# Fitting a minibinder to a helix-turn-helix domain

Histidines, carboxylates and exposed backbone make a demanding binding site. A partner must replace the water around these polar groups with well-placed hydrogen bonds while finding enough nonpolar surface to pack against. Here such a site belonged to a helix-turn-helix domain from Eubacteriales, and the partner was a 93-residue helical minibinder.

Target sequence: MLTELGKYLRKLRIDNGQLLKDMADILGISSANLSAVENGKRKPQYKMIQDIIHHYCLNDEEQDELWDAYAITREEVSLSLENATDKRRDVGLAFARQFDELSSKQMDDILKILHKKP

Starting binder: PQAAYEYFDRMVREADTPEELVEIYMSISNTREAHERKLAAARGDGSMSERELAELAQLIAQLAPLLEYVRRKAEAISGISDEEFDALLRRRQ

Here is the predicted structure of the unmutated complex.
């Protein structure tokens, strides 16, 4: 019943000595809304993750774990093209259009490229 | 801590209405109060280094003028007084 994001947020509250209402107040949402997100009855929004990171001053490892929990809960990834260069936009659109059709070899090659630093 | 301040500062700068500014004010104020409690507890139990304590204290201090700026921005964009801003805050608790 509790999503991976919900497990993360509950642990974060426990580590900070907080109740559900305390976190909801910090996020500027109702306790019911926060509970619904944690139990998978509402989809978590990208903004909620940014709010948690900055209101709780999470370090890099804590942020990575939070983003992983969010991704697992959402079962999707999205890319913003806002203010993208023409080349960045072309890459993003090509990836989105072809994602479901990528072969195993293509996916391996993409991972090799992305794991190397430019 | 500096990344947190910059995030809050951007939220305030991007807000376009006094209603948005009131919500931001409440959120930042609640966060500042939570950090104040964390700081007080950490001084009593040694769970944070002197550097970590100083960084949290600096963020707490930086948020006070940011909260004042939220009020001045609401006045600038909508002409509302501090009294009117407080009335909006009371409606949201």
């Amino acid at each position: 019943m509790l999503t991976e994001l919900g497990k993360y947020l509950r642990k974060l509250r426990i580590d900070n000595g907080q109740l559900l209402k305390d976190m909801a107040d910090i996020l500027g949402i109702s306790s019911a809304n926060l509970s619904a997100v944690e139990n998978g009855k509402r989809k978590p929004q990208y903004k909620m993750i940014q709010d948690i990171i900055h209101h709780y001053c999470l370090n890099d490892e804590e942020q990575d774990e939070l983003w992983d929990a969010y991704a697992i809960t959402r079962e999707e990834v999205s890319l913003s093209l806002e203010n993208a260069t023409d080349k960045r936009r072309d890459v993003g659109l090509a990836f989105a259009r072809q994602f479901d059709e990528l072969s195993s070899k293509q996916m391996d090659d993409i991972l090799k490229i992305l794991h190397k630093k430019p | 801590p500096q990344a947190a301040y910059e995030y809050f500062d951007r939220m305030v700068r991007e807000a376009d209405t006094p209603e948005e500014l009131v919500e931001i004010y409440m959120s930042i104020s609640n966060t500042r109060e939570a950090h104040e409690r964390k700081l007080a507890a950490a001084r009593g139990d040694g769970s944070m280094s002197e550097r970590e304590l100083a960084e949290l204290a600096q963020l707490i201090a930086q948020l006070a003028p940011l909260l004042e700026y939220v009020r001045r921005k609401a006045e600038a964009i909508s002409g509302i007084s501090d009294e009117e801003f407080d009335a909006l805050l009371r409606r949201r608790q």

All structures and binding effects were computed with a model, and none was measured.

At the start, the binder's first helix (A4, Y7, F8) lay against target Q50, D51, H54 and H55. Its second helix (S27, N30, T31, H35) met target D25, I26 and H55. Each round made substitutions in the working design, the best binder so far, and was compared with it.

## Round 1: R37K

With R37K, the binder was predicted to perform about like the working design. Neither side chain made steady contact with the target from this second-helix position, and the swap conserved the charge. R37 stayed.

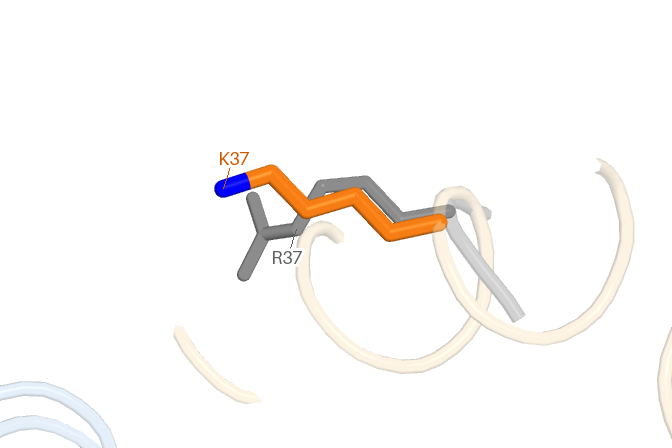
R37K, with no target residue near enough to draw; close-ups show old side chains in gray, new ones in orange and target residues in blue. Here and below, any dashes link polar atoms that lie close in one sampled model; a bond that most other predictions lack is treated as absent in the text.

## Round 2: F8Y

The F8Y variant had lower predicted affinity. Binder F8 had packed on target H55, whereas the variant could not be placed reliably. The added hydroxyl may have been hard to accommodate there, and F8 was kept.

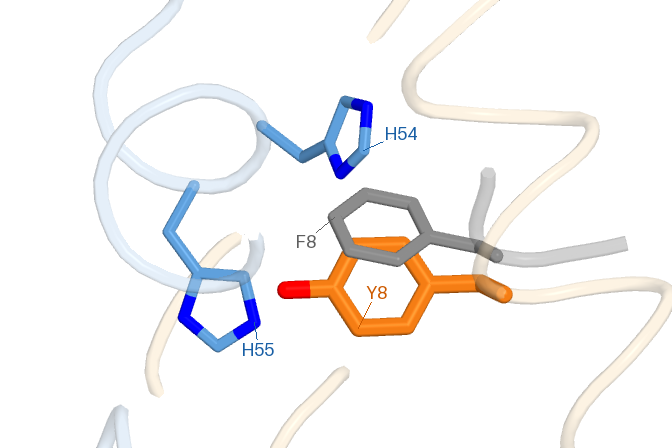
F8Y beside target H54 and H55.

## Round 3: A4F

A4F was expected to lower affinity. The binder's small alanine had rested on target H54, and phenylalanine left the binding mode uncertain. A bulky ring probably did not fit so close an approach.

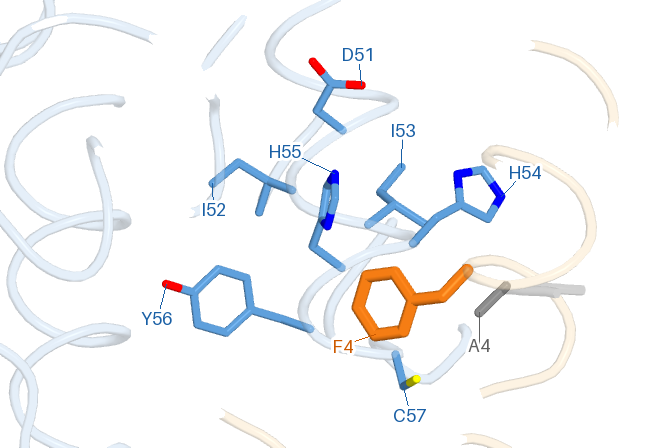
A4F, overlaid on the earlier pose, near target H54, H55 and C57.

## Round 4: F8H + S27E

F8H + S27E made the modelled binder less sticky, with no dependable pose. The pair altered both F8's packing on target H55 and S27's hydrogen bonds to H55 and the target I26 backbone. Either substitution could have been responsible.

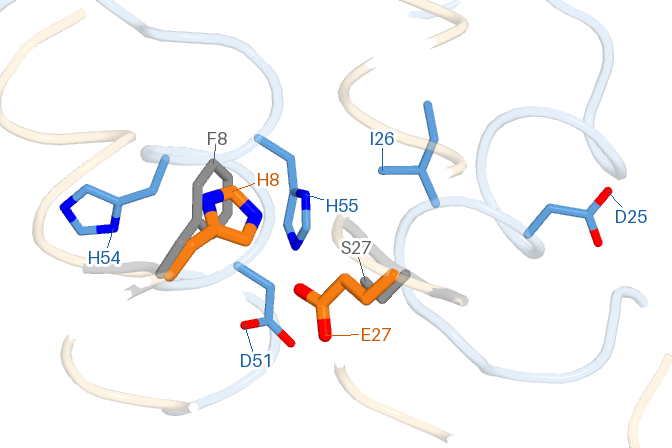
F8H + S27E, overlaid on the earlier pose, with target D25, I26 and H55.

## Round 5: A4V + Y7A + T31S

The A4V + Y7A + T31S binder was predicted to underperform the working design. Binder A4 had touched target H54, Y7 had packed on Q50, D51 and H54 while hydrogen-bonding to D51, and T31 had engaged H55. No convincing complex emerged. Removing the tyrosine ring was a plausible cause, though it was not isolated.

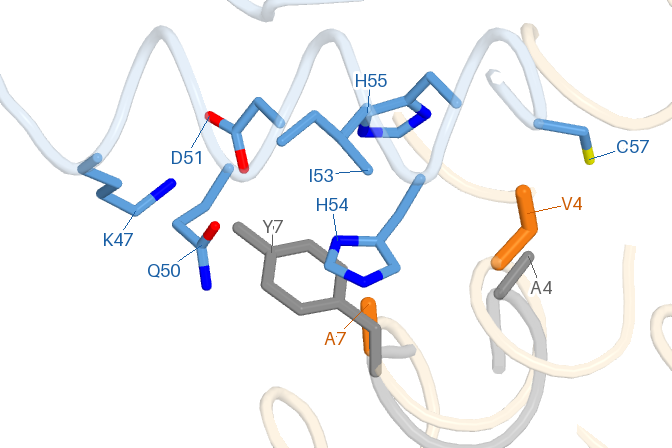
Y7A and A4V, overlaid on the earlier pose, with target Q50, D51 and H54.

## Round 6: S27L + N30D + H35L

Computed affinity decreased with S27L + N30D + H35L, and the pose became uncertain. The original binder residues had hydrogen-bonded to the backbone of target I26, D25 and H55, respectively. Leucine side chains cannot form such bonds, and aspartate may have been repelled by target D25. The starting binder remained the working design.

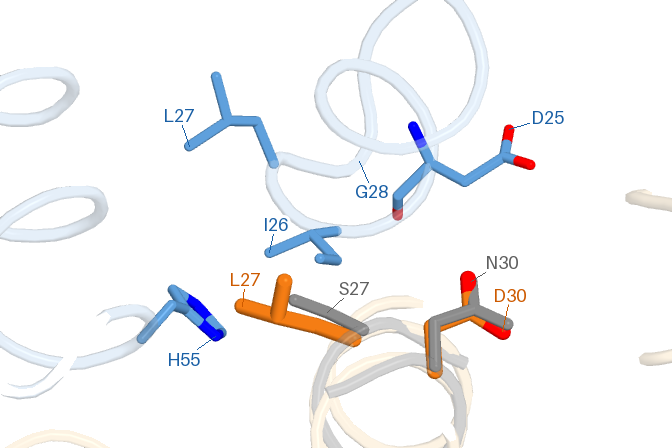
S27L and N30D, overlaid on the earlier pose, with target D25, I26 and H55.

## Round 7: A4S + M11E + E23R

A4S + M11E + E23R was expected to raise affinity greatly. In the first helix, S4 kept the packing on target H54 and added a hydrogen bond to its backbone. Binder M11 had only grazed target D51, whereas E11 formed a salt bridge with target K47, despite lying near the like-charged D51. In the second helix, E23 had made no steady contact, and R23 sat near the positive K47.

The new polar bonds plausibly outweighed these repulsions, but no single substitution could be credited. All three entered the working design.

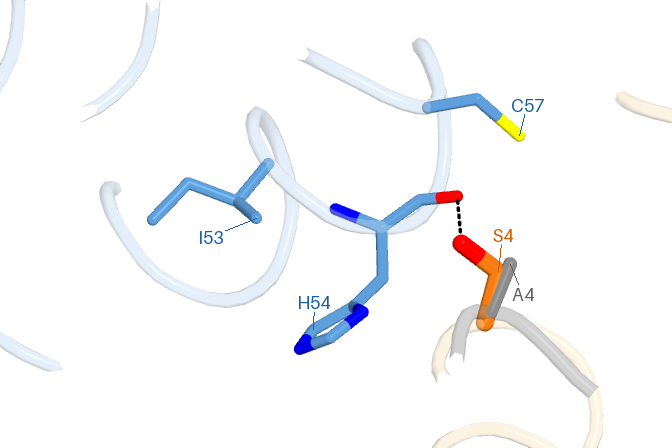
A4S beside target I53, H54 and C57.

## Round 8: A3E

A3E left the binder less sticky in the model and was dropped. Both alanine and glutamate merely brushed target H54, so the contacts did not explain the decline.

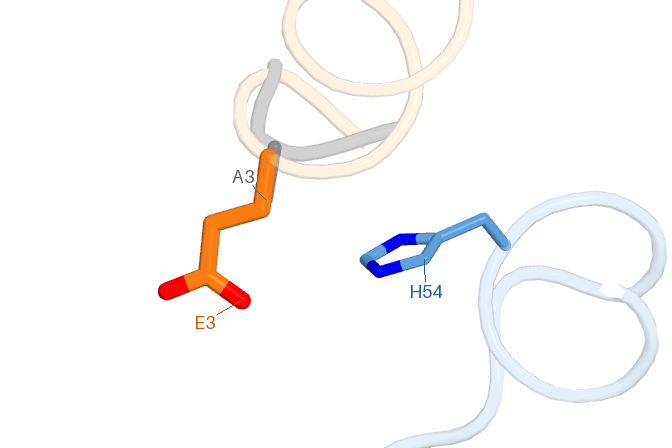
A3E near target H54.

## Round 9: R23M

The R23M binder was predicted to fall far short of the working design. Methionine removed the like-charge pairing with target K47 and only skimmed target G28. That apparent relief could not account for the loss, a reminder that one nearby charge is a poor basis for judging a residue. R23 stayed.

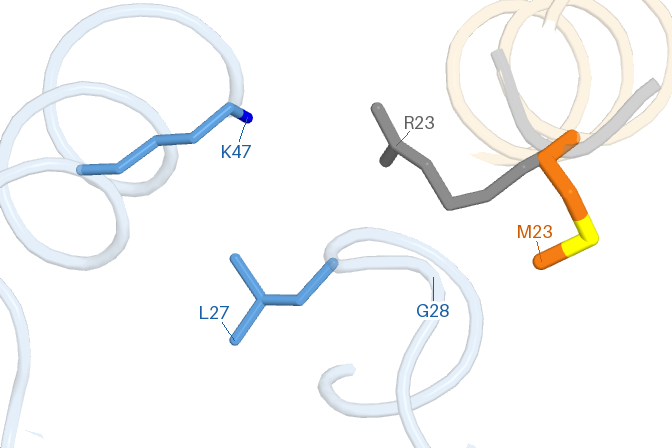
R23M with target L27, G28 and K47.

## Round 10: A34L

Predicted affinity increased with A34L. From the second helix, alanine had scarcely reached target Q18 and I26, while leucine packed on target N16, I26 and Y56. The longer hydrophobic side chain apparently filled unused space. Binder R23 also gained packing on target G28, and binder H35 on target Y56 and C57, although N30 lost its hold on target D25. L34 was carried forward.

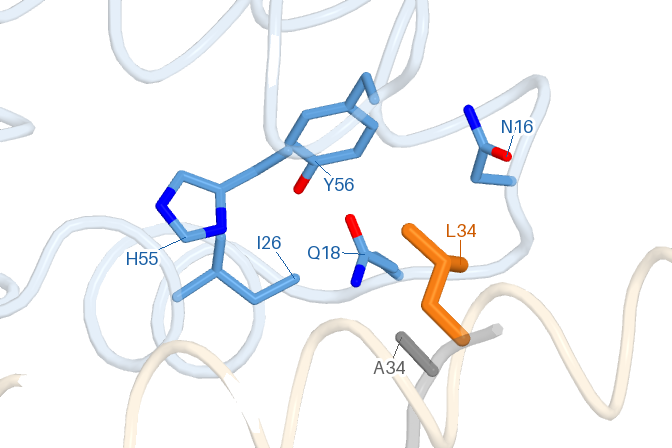
A34L among target N16, Q18, I26 and Y56.

## Round 11: F8R + R92E

F8R + R92E was expected to lower affinity sharply, and it gave no reliable pose. Binder F8 had by now packed on both target H54 and H55, while R92, in the fourth helix, had only grazed target G28. Replacing the ring with a charge was the likelier cause, but the effects were not separated.

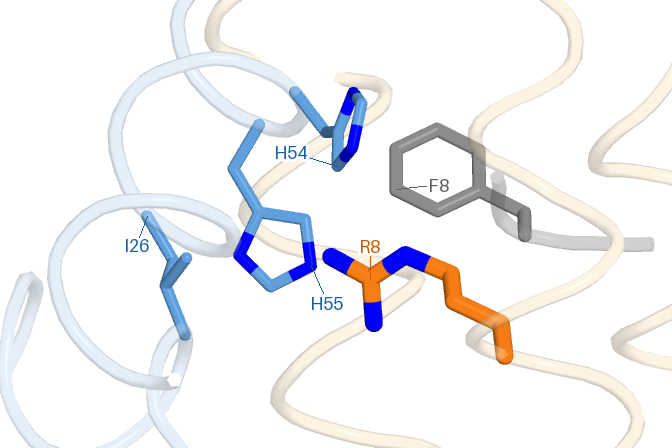
F8R with target I26, H54 and H55.

## Round 12: T31S + R92E

T31S + R92E rendered the modelled binder less sticky. Serine preserved threonine's hydrogen bond and packing with target H55 and added a bond to its backbone. However, E92 made no steady contact, and binder R23 lost its packing on target G28. The extra hydrogen bond did not ensure a gain, and neither substitution was kept.

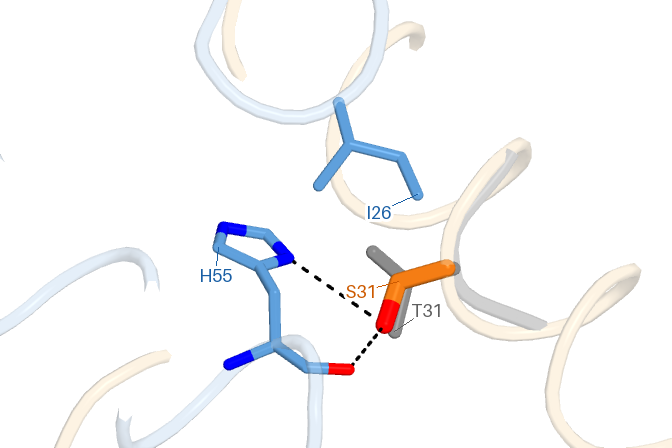
T31S beside target I26 and H55.

## Round 13: Y7H + L34I

With Y7H + L34I, the binder was predicted to underperform by a wide margin. H7 reproduced tyrosine's contacts, but I34 retained only target Y56, losing N16 and I26. Binder E11 lost its salt bridge, and S4 and H35 lost hydrogen bonds to the target backbone. New contacts from binder S27, H35 and K38 did not compensate. Isoleucine's branching near the backbone may have limited its reach, though H7 could also have contributed.

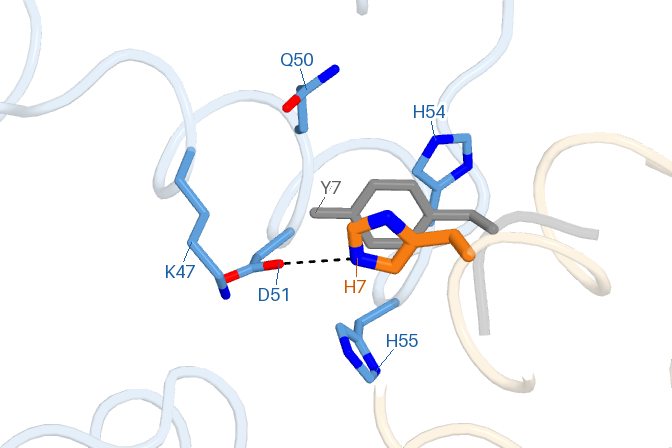
Y7H with target K47, Q50, D51 and H54.

## Round 14: Y7N

Computed affinity fell steeply for the Y7N variant, which had no trustworthy pose. Asparagine can hydrogen-bond, but it probably could not match the broad ring with which tyrosine covered target Q50, D51 and H54. Y7 stayed.

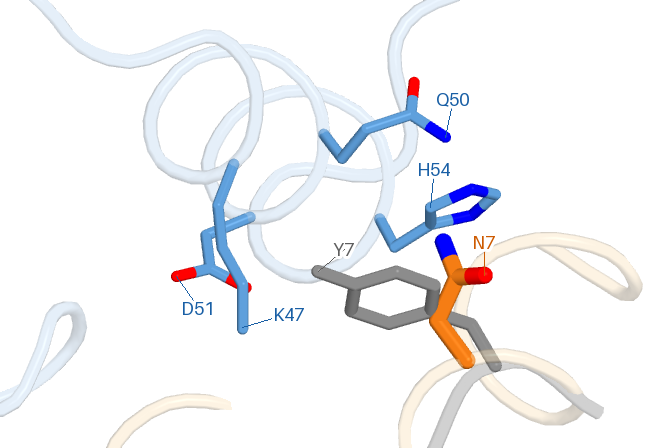
Y7N, overlaid on the earlier pose, with target Q50, D51 and H54.

## Round 15: E11Q + L34N + L59E

E11Q + L34N + L59E was expected to weaken binding severely. It removed the charge that paired with target K47, made the residue packing on target N16, I26 and Y56 polar, and put a carboxylate where the third helix had brushed target C57. The resulting pose was too uncertain to show which mattered most.

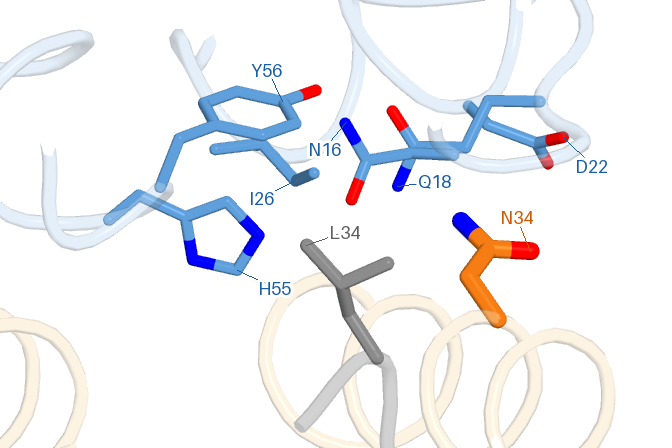
L34N among target N16, Q18, I26 and Y56.

## Round 16: A3L + S27Q

A3L + S27Q made the binder much less sticky in the model, with no well-defined complex. Binder A3 had hardly touched target H54, while S27 had hydrogen-bonded to the target I26 backbone. Glutamine may have been too long for that bond, but A3L could not be ruled out.

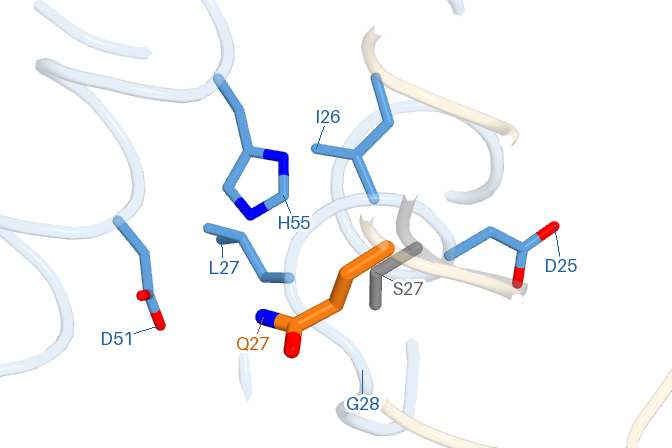
S27Q, overlaid on the earlier pose, with target D25, I26 and H55.

## Round 17: P1M + L34F

The P1M + L34F binder was predicted to outperform the working design. At the N-terminus, M1 packed on target C57, which proline had only grazed. F34 kept leucine's contacts and extended them to target Q18, and binder N30 regained its packing and backbone hydrogen bond with target D25. Broader nonpolar coverage at either position could explain the gain. Both substitutions were adopted.

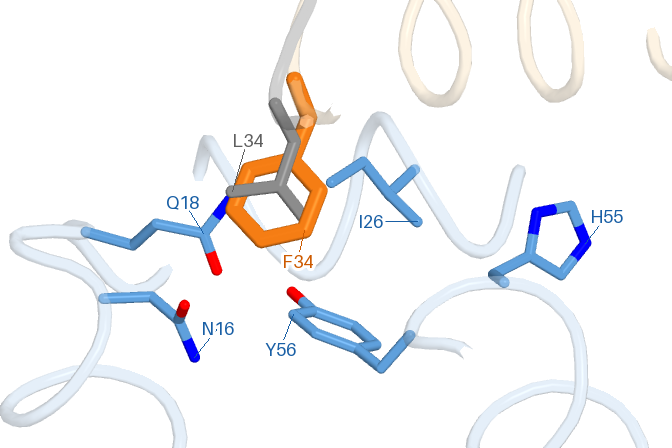
L34F among target N16, Q18, I26 and Y56.

## Round 18: A3R + R23Q + F34V

Predicted affinity dropped sharply with A3R + R23Q + F34V. R3, like alanine, barely reached target H54. Q23 kept the packing on target G28 and added a hydrogen bond to the target D25 backbone, but V34 held only Y56 of phenylalanine's four target partners. Binder S4 and N30 lost backbone hydrogen bonds, while M26, S27 and H35 gained packing. Shrinking position 34 and replacing R23 were both plausible causes, and the variant was set aside.

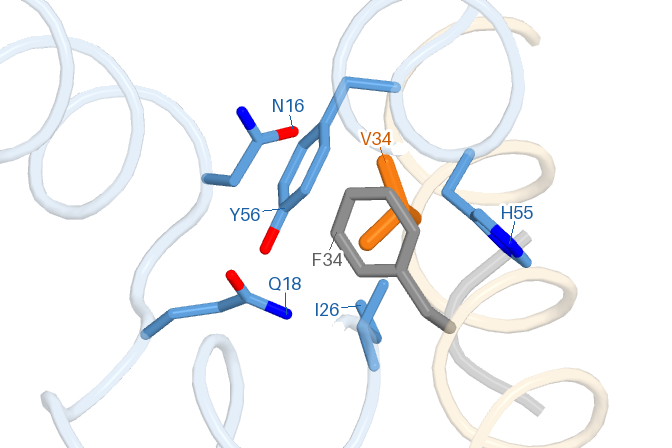
F34V among target N16, Q18, I26 and Y56.

## The final design

The best binder came from round 17 and differed from the start by P1M + A4S + M11E + E23R + A34F. Its predicted binding was far better than the starting binder's, and its interface was modelled with confidence.

Final binder: MQASYEYFDREVREADTPEELVRIYMSISNTREFHERKLAAARGDGSMSERELAELAQLIAQLAPLLEYVRRKAEAISGISDEEFDALLRRRQ

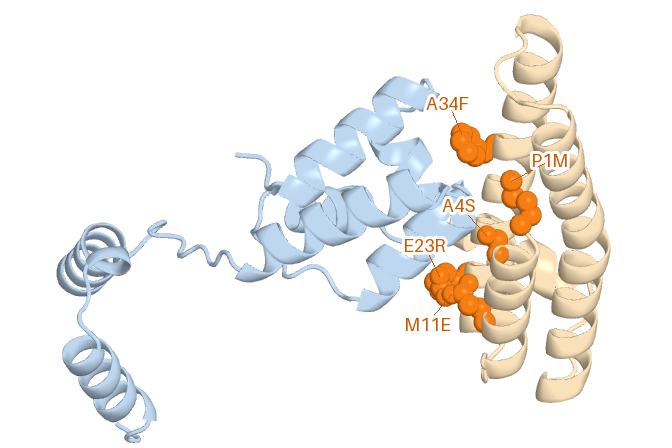
The final complex, with the target in pale blue, the binder in pale orange and side chains that differ from the start as orange spheres.

## What this target wants

The predictions favored aromatic packing surrounded by short polar side chains. On the binder's first helix, that meant tyrosine at 7 across target Q50, D51 and H54, and phenylalanine at 8 against H54 and H55. On the second, it meant a large hydrophobic residue at 34, leucine or phenylalanine, reaching target N16, I26 and Y56.

Binder S27, N30, T31 and H35 supplied hydrogen bonds to target D25, I26 and H55, mostly through their backbone. Serine at 4, glutamate at 11 facing target K47 and methionine at 1 on target C57 were favored only in combination with other substitutions. Arginine at 23 was strongly preferred to methionine, for reasons the contacts left open.

The predictions argued against a bulky ring at 4, glutamate at 3, and either tyrosine at 8 or asparagine at 7. Variants with β-branched or polar residues at 34, or larger ones at 27, also fared worse, although each carried other changes.